User: How does this starting antibody Fv sit on its target, the pyrroloquinoline quinone biosynthesis peptide chaperone PqqD from Rubrobacter?

Target: MDVQVLSTSRPRLARQARTQWDPVREKRVLLSPEGVLILNETGARIIELCDGERTVGEIVERLRERYERVVEEEVCDFIARLAARRLVEVKDG

Starting design: VH: QVQLQQSGTELVMPGASVKMSCKASGYNFNLAEIHWVKQRPGQGLEWIGSIWFGFGYASHNEKFKGKATLTVDESSSTAYMQLSSLTSEDSAVYFCSRVFNSPESPNYWGQGTSVTVSS VL: DIVLTQSPAILSVSPGERVSFSCRASQNRLKSRHWYQQRTNESPRLIIKYADQNNSGIPSRFSGSGSGTDFTLSINSVESEDIADYYCQQASNDPLTFGGGTKLELK

Predicted starting complex, target first:
């Protein structure tokens, strides 16, 4: 996978993608024209923080307020995977 | 620290199914992408597919669609691979791995699960 | 599928010699090009990421380079612990593919 996301990158949910609460599964889902992804709690939290203004480093700092052992590289890889699927847009900088 | 512990050796009959596990221990925040790799005796490495804990989505090598099913259980931080309709061609060691894109990140591999399909 | 061709199949060298492993891809523009080491009866170990970046904990005697469709792993002074099979990998396009491997042995 050639998409790379750095701590300085500024991710944003793509305009064709939306989050939604699924009351049957009791989980957030990520909707797009290509289908539905069921998010775990940590994935859903990261998507909420992808506002195009926060860097990944700032997202990680916010996550560390609530979670132990946050691995920045996992956050970067998660966002890169979503960007490869065109569910997230990434600005470097 | 992160460790990947795989389930033990499997001796199985042709036509059966086997489900193996890969437990990611060492942290309670898990977005890992887990890769599965096949290695037949005396041969090279072959990528089967990958799965993400964050949203349970799997990507498969087309060669293994229908053969391998990848799942995760996020509450136990365990990835699973099930192999169906076993033949002698499925006798191999199967590895799980956690590979990071960042150059500063360590890379983790499980110890392998040996599957032998008896004749 | 992207084919990775490793050559030669076997490298025989004396301790202290420089050795190079060759990998040629069936297409260019592959950023995710990696090298793995596998000692007998062990799991693969990632040694080089993105053609030229040493993985954490990998000795500086290992280095990588790449241009176009070709990429190379080098060991500038082979030690006995380096005896292993070496595999190149591309992870740019699904399915991820490995080269056929090169066995490093001592004379």
């Amino acid at each position: 996978m050639d998409v790379q996301v750095l701590s300085t990158s500024r991710p944003r949910l793509a305009r064709q993608a939306r989050t939604q609460w699924d009351p049957v599964r009791e989980k957030r889902v990520l909707l797009s024209p290509e289908g539905v992804l069921i998010l775990n709690e940590t994935g859903a939290r990261i998507i909420e923080l992808c506002d195009g203004e926060r860097t990944v480093g700032e997202i990680v700092e916010r996550l560390r307020e609530r979670y132990e052992r946050v691995v920045e590289e996992e956050v970067c890889d998660f966002i890169a995977r979503l960007a490869a699927r065109r569910l997230v847009e990434v600005k470097d900088g | 620290q992160v460790q990947l512990q795989q389930s033990g050796t499997e001796l199985v009959m042709p036509g059966a199914s086997v489900k193996m596990s890969c437990k990611a221990s060492g942290y309670n925040f898990n977005l890992a992408e887990i890769h599965w790799v096949k290695q037949r005796p005396g041969q090279g490495l072959e990528w089967i597919g990958s799965i993400w804990f964050g949203f349970g989505y799997a990507s498969h090598n087309e060669k293994f669609k229908g053969k391998a099913t990848l799942t995760v259980d996020e509450s136990s931080s365990t990835a699973y691979m099930q192999l169906s309709s076993l033949t002698s061609e499925d006798s191999a060691v199967y590895f799980c791995s956690r590979v990071f894109n960042s150059p500063e990140s360590p890379n983790y591999w499980g110890q392998g699960t040996s599957v032998t399909v008896s004749s | 599928d992207i084919v990775l061709t490793q050559s030669p199949a076997i490298l025989s060298v004396s301790p202290g010699e420089r050795v190079s492993f060759s990998c040629r891809a069936s297409q260019n523009r592959l950023k995710s090009r990696h090298w793995y080491q596998q000692r007998t009866n062990e799991s693969p170990r990632l040694i080089i990421k993105y053609a030229d970046q040493n993985n954490s904990g990998i000795p500086s005697r290992f280095s990588g380079s790449g241009s176009g469709t070709d990429f190379t792993l080098s060991i500038n002074s082979v030690e006995s612990e380096d005896i292993a099979d070496y595999y190149c990998q591309q992870a740019s396009n699904d399915p991820l593919t490995f080269g056929g491997g090169t066995k490093l042995e001592l004379k």

Reply: It has no reliably predicted position on PqqD. Every structure and binding outcome here is computed rather than measured. HC and LC mark the antibody's heavy and light chains, each numbered sequentially, and the starting design is the first running best.

User: What happens with HC Asn30 to Ser, HC Phe100 to Ala and LC Lys31 to Asn?

Reply: Computed binding goes down. The mutations shorten a polar side chain in CDR-H1, remove a ring from CDR-H3 and take a charge from CDR-L1. Neither design settles on the target, so contacts cannot explain the decline.

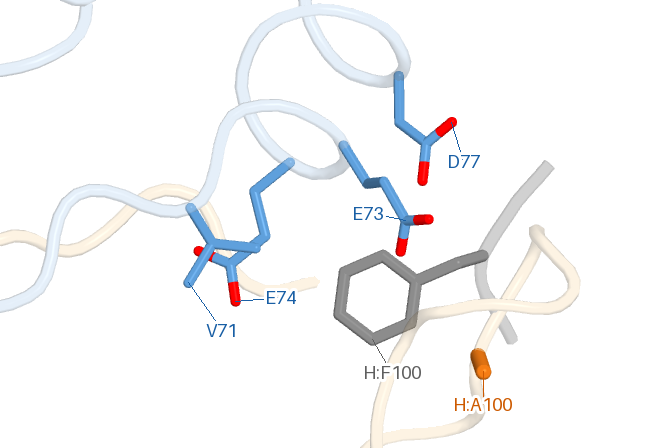
HC Phe100 to Ala, with the old side chain gray, the new one orange, and target Val71, Glu73, Glu74 and Asp77 blue. Here and below, any dashes link polar atoms that lie close in one sampled model; the text follows the consensus of the predictions, so the two can differ.

User: And HC Phe100 to His alone?

Reply: Computed binding is essentially unchanged, so the running best stays. Histidine offers a more polar ring, which only grazes target Glu73, Glu74 and Asp77.

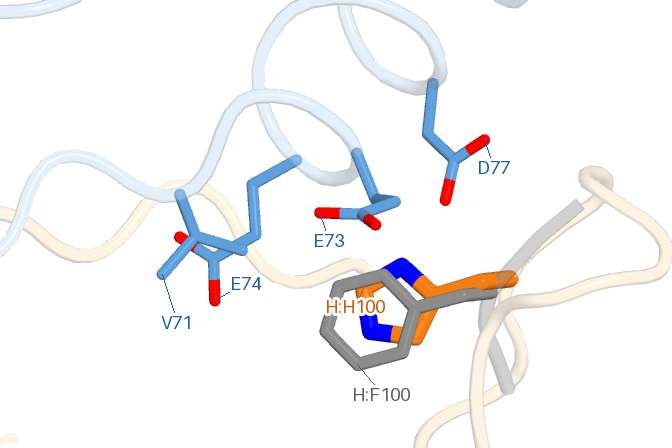
HC Phe100 to His beside target Val71, Glu73, Glu74 and Asp77.

User: What about HC Phe29 to Val, HC Arg98 to His and LC Ser92 to Ile?

Reply: This candidate is inferior by the score. CDR-H1 loses an aromatic ring, CDR-H3 loses a dependable positive charge and CDR-L3 becomes more hydrophobic. Its placement remains uncertain, leaving the cause open.

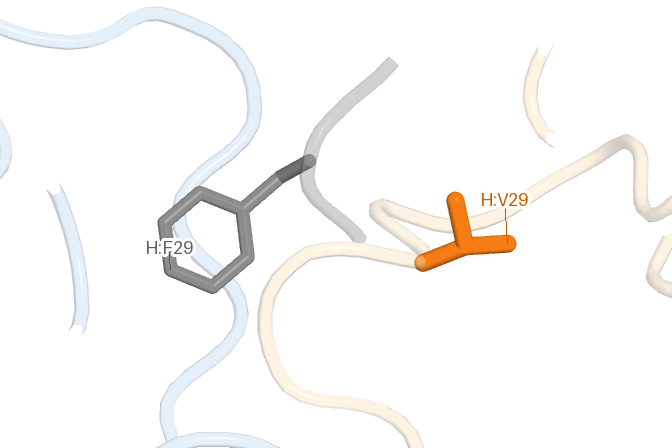
HC Phe29 to Val, with the old binder overlaid on the new pose.

User: How do HC Ala32 to Leu, HC Trp52 to Phe and LC Ser92 to Leu fare?

Reply: They are predicted to destabilize the complex. CDR-H1 and CDR-L3 gain bulk while a CDR-H2 ring shrinks, but no trustworthy interface emerges to interpret.

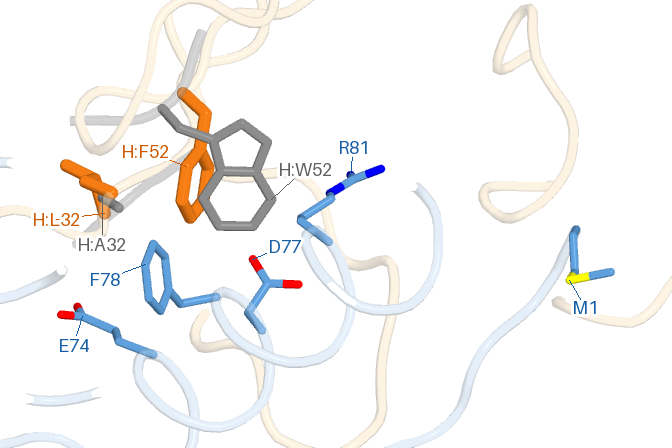
HC Trp52 to Phe and Ala32 to Leu, with target Met1, Glu74, Asp77, Phe78 and Arg81.

User: What does HC Phe55 to Arg do?

Reply: Computed binding falls. A hydrophobic CDR-H2 ring becomes a flexible, charged side chain. The position may prefer nonpolar character, though there are no reliable contacts to check that against.

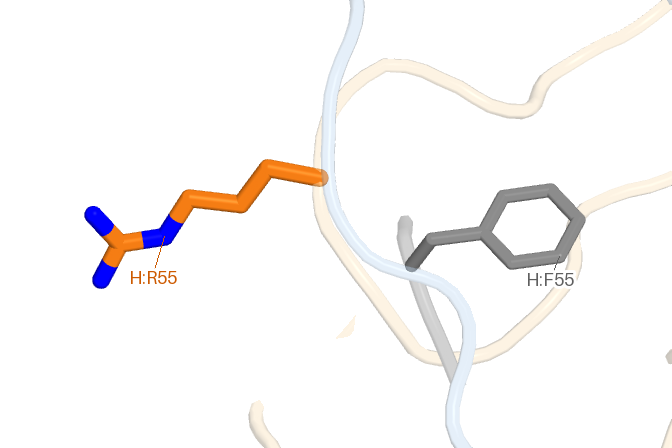
HC Phe55 to Arg, with the old binder superposed on the new pose.

User: And HC Phe53 to Leu, HC Arg98 to Asn and HC Phe100 to Asn?

Reply: The combination is inferior by the score. It strips rings from CDR-H2 and CDR-H3 and a charge from the latter. With the docking unresolved, no single mutation can be blamed.

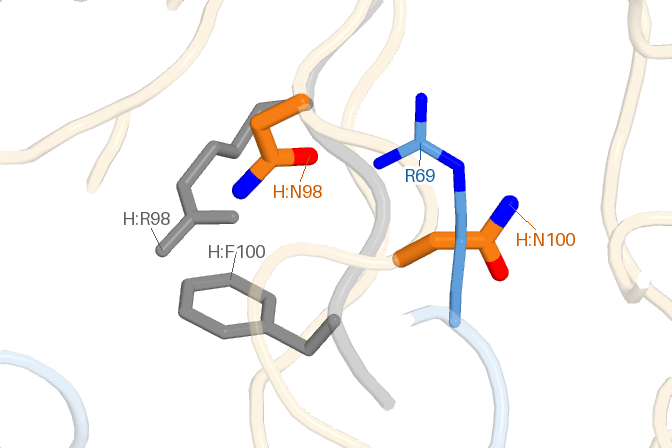
HC Phe100 to Asn and Arg98 to Asn, with target Arg69 and the old binder overlaid on the new pose.

User: What about LC Leu30 to Asp?

Reply: It is predicted to destabilize the complex, so the starting design remains the running best. An acid replaces a hydrophobic CDR-L1 residue, with no dependable pose to show why that hurts.

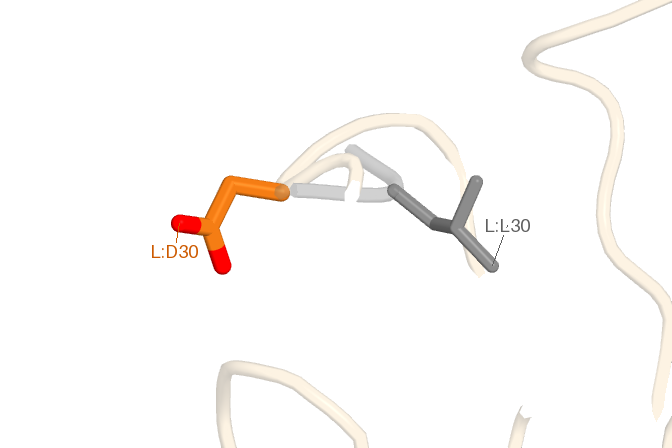
LC Leu30 to Asp, with the old binder placed on the new pose.

User: And HC Gly54 to Ala?

Reply: Computed binding goes up sharply, making this the running best. The antibody now has a defined position, in which HC Ala54 of CDR-H2 rests against target Phe78 and shares a backbone-to-backbone hydrogen bond with target Asn40. Glycine could make that bond too, so the gain plausibly comes from the methyl group adding nonpolar contact and restricting the loop's flexibility.

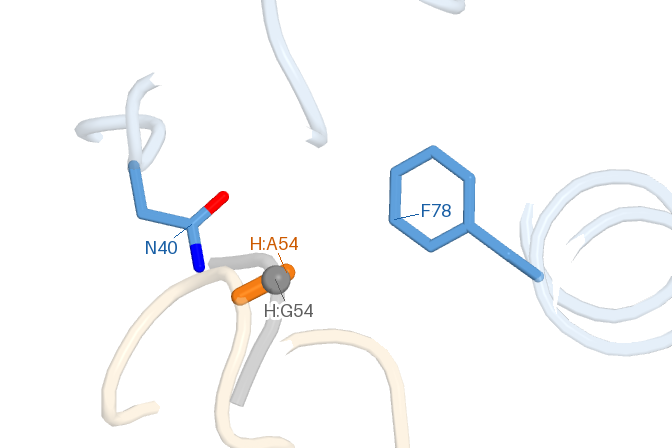
HC Gly54 to Ala beside target Asn40 and Phe78.

User: On that background, what do HC Asn28 to Leu, Leu31 to Ile, Glu33 to Thr and Asn101 to Tyr do?

Reply: Together they are predicted to stabilize the complex, and all carry forward. In CDR-H1, HC Ile31 nestles against target Thr42, Ile46, Glu74, Val75 and Phe78, as leucine does. HC Thr33 stays against target Arg81, trading a salt bridge for a hydrogen bond. HC position 28 has no persistent contact before or after.

In CDR-H3, HC Tyr101 gives up asparagine's contact with target Met1 and hydrogen bonds to target Val3 and Asp77. Elsewhere, HC Tyr27 now meets target Arg69, and LC Ser92 gains a backbone hydrogen bond with target Met1. The benefit may reflect an adjusted overall fit, but no mutation is isolated.

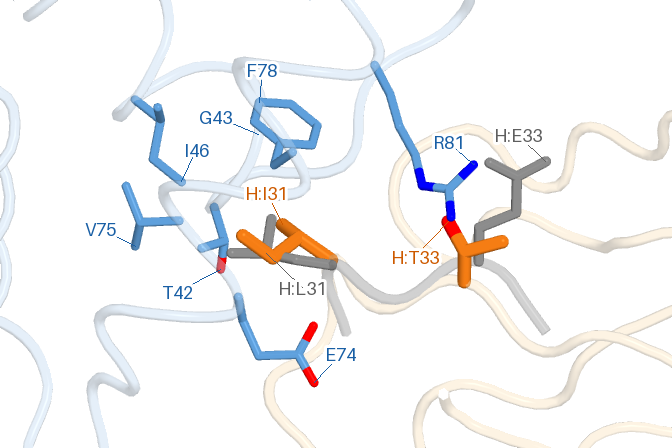
HC Leu31 to Ile and Glu33 to Thr, with target Thr42, Ile46, Glu74, Val75, Phe78 and Arg81.

User: How does HC Ala32 to Gly compare?

Reply: It is inferior by the score. Either CDR-H1 residue merely brushes target Glu74, so the contacts do not explain the difference. Glycine may loosen the loop.

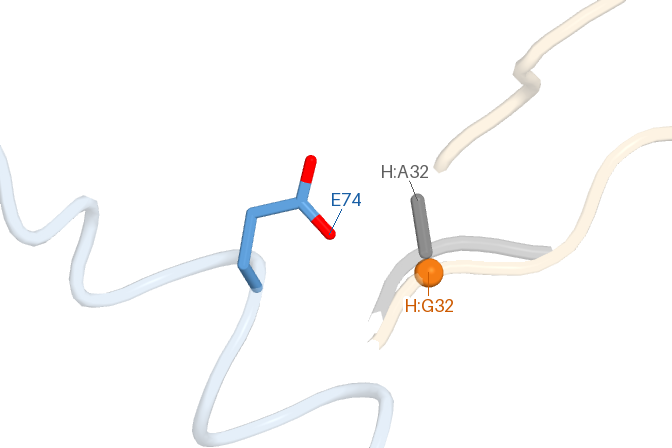
HC Ala32 to Gly near target Glu74.

User: What about LC Ser92 to Tyr?

Reply: Computed binding goes down. This CDR-L3 position keeps its backbone hydrogen bond with target Met1, but tyrosine only leans against target Asp2, where serine makes a hydrogen bond. A bulky ring probably compensates poorly for losing a polar partner to that carboxylate.

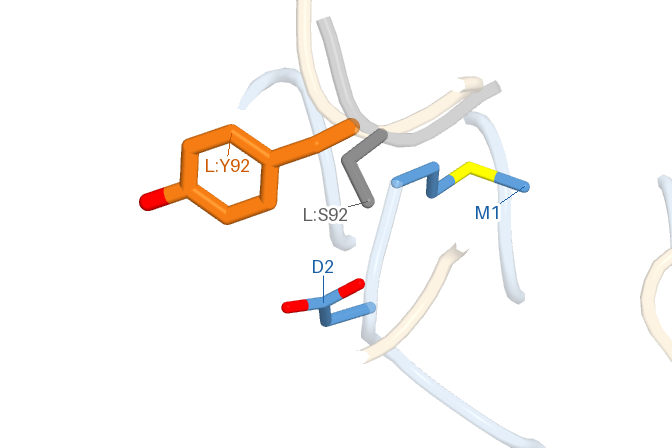
LC Ser92 to Tyr beside target Met1 and Asp2.

User: And HC Trp52 to Leu, HC Ala54 to Tyr, LC Arg29 to His and LC Ser32 to Asp?

Reply: They are predicted to destabilize the complex severely, and the defined pose disappears. In the running best, HC Trp52 lies against target Arg81, Leu82 and Arg85. In CDR-L1, LC Ser32 hydrogen bonds to target Met1 and Asp2, while LC Arg29 skims the latter. Tyrosine might overcrowd alanine's place beside target Phe78, and the new aspartate might repel target Asp2, but these effects cannot be separated.

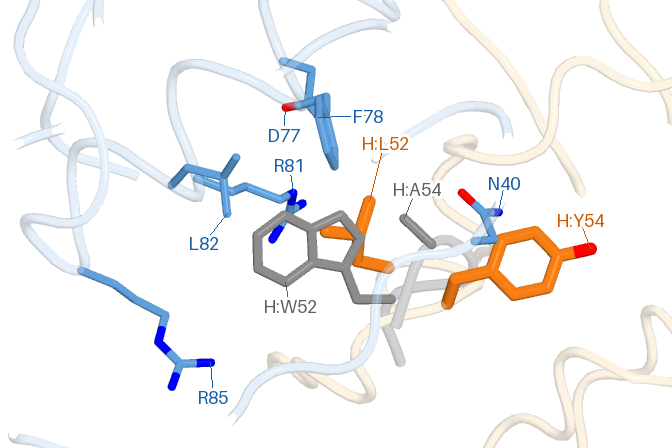
HC Ala54 to Tyr and Trp52 to Leu, with target Asn40, Phe78, Arg81, Leu82 and Arg85.

User: What happens with HC Thr33 to Phe, Phe55 to Tyr, Tyr57 to Arg and Arg98 to Ile?

Reply: This candidate is far inferior by the score and cannot be placed reliably. In the running best, HC Phe55 covers target Leu37, Leu39, Phe78 and Leu82, and HC Tyr57 also touches target Leu37. Added polarity may suit that hydrophobic patch poorly. The mutations also remove the groups behind HC Thr33's hydrogen bond to target Arg81 and HC Arg98's salt bridge with target Glu74. Any of these could contribute.

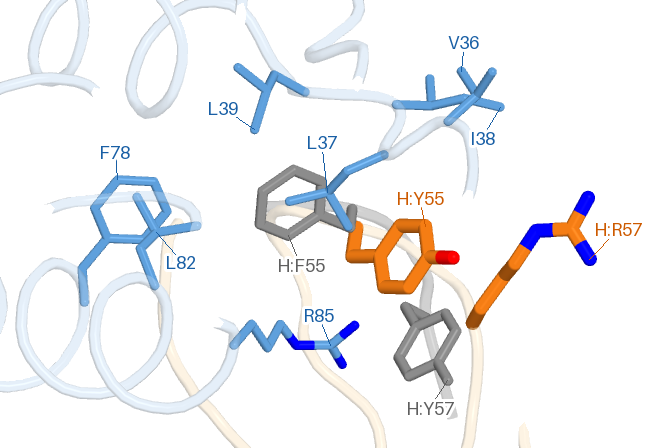
HC Phe55 to Tyr and Tyr57 to Arg, with target Leu37, Leu39, Phe78 and Leu82.

User: How about HC Asn30 to Ser, Trp52 to Asp and Pro103 to Lys?

Reply: Computed binding goes up, and this becomes the running best. HC Asp52 exchanges tryptophan's broad contact for a salt bridge with target Arg81. HC Ser30 keeps the hydrogen bonds to target Asn40 and Thr42, though it no longer presses against the latter. HC position 103, in CDR-H3, makes no lasting contact either way.

Target Arg81 gains a hydrogen bond with the HC Ile31 backbone and loses the one with HC Thr33, while LC Lys31 lets go of target Asp2. Charge pairing is a plausible source of the gain, although the credit belongs to the set.

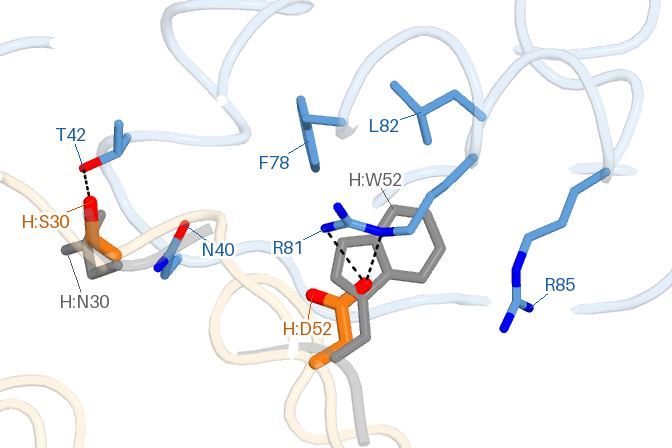
HC Asn30 to Ser and Trp52 to Asp, with target Asn40, Thr42, Phe78, Arg81, Leu82 and Arg85.

User: And HC Phe100 to Pro?

Reply: It is predicted to destabilize the complex greatly. Phenylalanine lies along target Glu73, Glu74 and Asp77, whereas proline holds no steady contact. The ring probably covers the nonpolar stems of these acidic side chains, and proline may also reshape CDR-H3. HC Thr33 regains its hydrogen bond to target Arg81, and HC Tyr101 reaches target Asp77 and Arg81, without making up the loss.

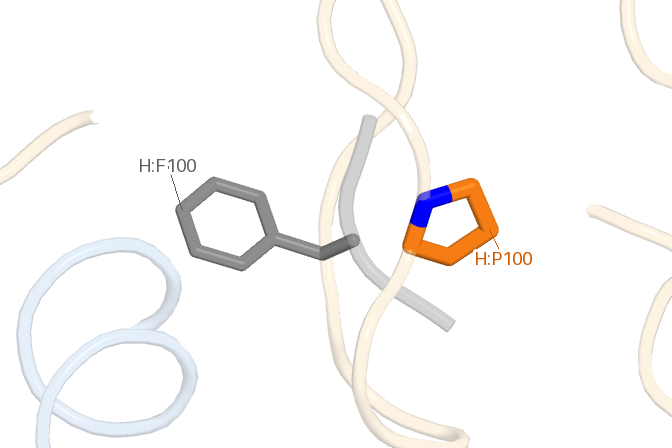
HC Phe100 to Pro, with the old binder overlaid on the new pose.

User: Which design is best overall?

Reply: It is the candidate carrying HC Leu28, Ser30, Ile31, Thr33, Asp52, Ala54, Tyr101 and Lys103, with LC unchanged. It is far superior to the start by the score, and its interface is confidently predicted.

Final design: VH: QVQLQQSGTELVMPGASVKMSCKASGYLFSIATIHWVKQRPGQGLEWIGSIDFAFGYASHNEKFKGKATLTVDESSSTAYMQLSSLTSEDSAVYFCSRVFYSKESPNYWGQGTSVTVSS VL: DIVLTQSPAILSVSPGERVSFSCRASQNRLKSRHWYQQRTNESPRLIIKYADQNNSGIPSRFSGSGSGTDFTLSINSVESEDIADYYCQQASNDPLTFGGGTKLELK

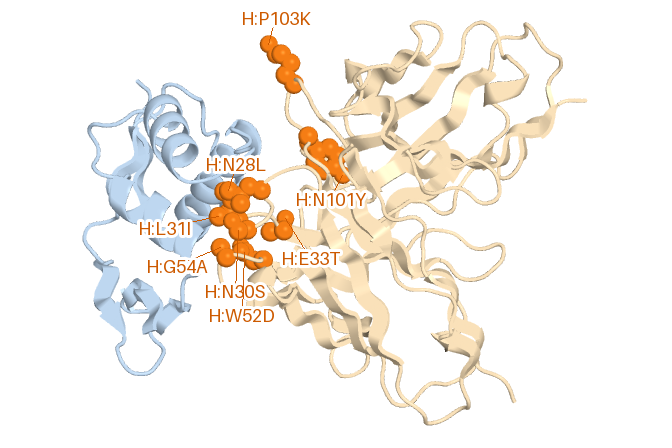
The final complex, with the target pale blue, the binder pale orange and side chains that differ from the start as orange spheres.

User: What does this target want from a binder?

Reply: The predictions favor a heavy-chain interface around target Phe78, with branched, hydrophobic HC Ile31, small HC Ala54 and aromatic HC Phe55. HC Phe100 supplies another ring along the acidic stretch of that helix. Single mutations give the strongest support to HC Ala54 and Phe100.

Around this core, the predictions favor complementary charges: HC Asp52 with target Arg81, and HC Arg98 with target Glu74 and Asp77. Small, polar HC Ser30 hydrogen bonds to target Asn40 and Thr42, and framework HC Glu74 also engages target Asn40. HC Tyr27 and Leu28 lie along the target loop around Arg69. These roles rest on modelled contacts and, at most, combined mutations. The charge match is also imperfect, with HC Arg98 near target Arg81 and HC Glu104 near target Glu73.

The predictions disfavor glycine at HC 32 or 54, arginine at HC 55, proline at HC 100, aspartate at LC 30 and tyrosine at LC 92. Bulk at HC 54 and loss of HC Arg98 also look unfavorable, though that evidence comes only from combinations.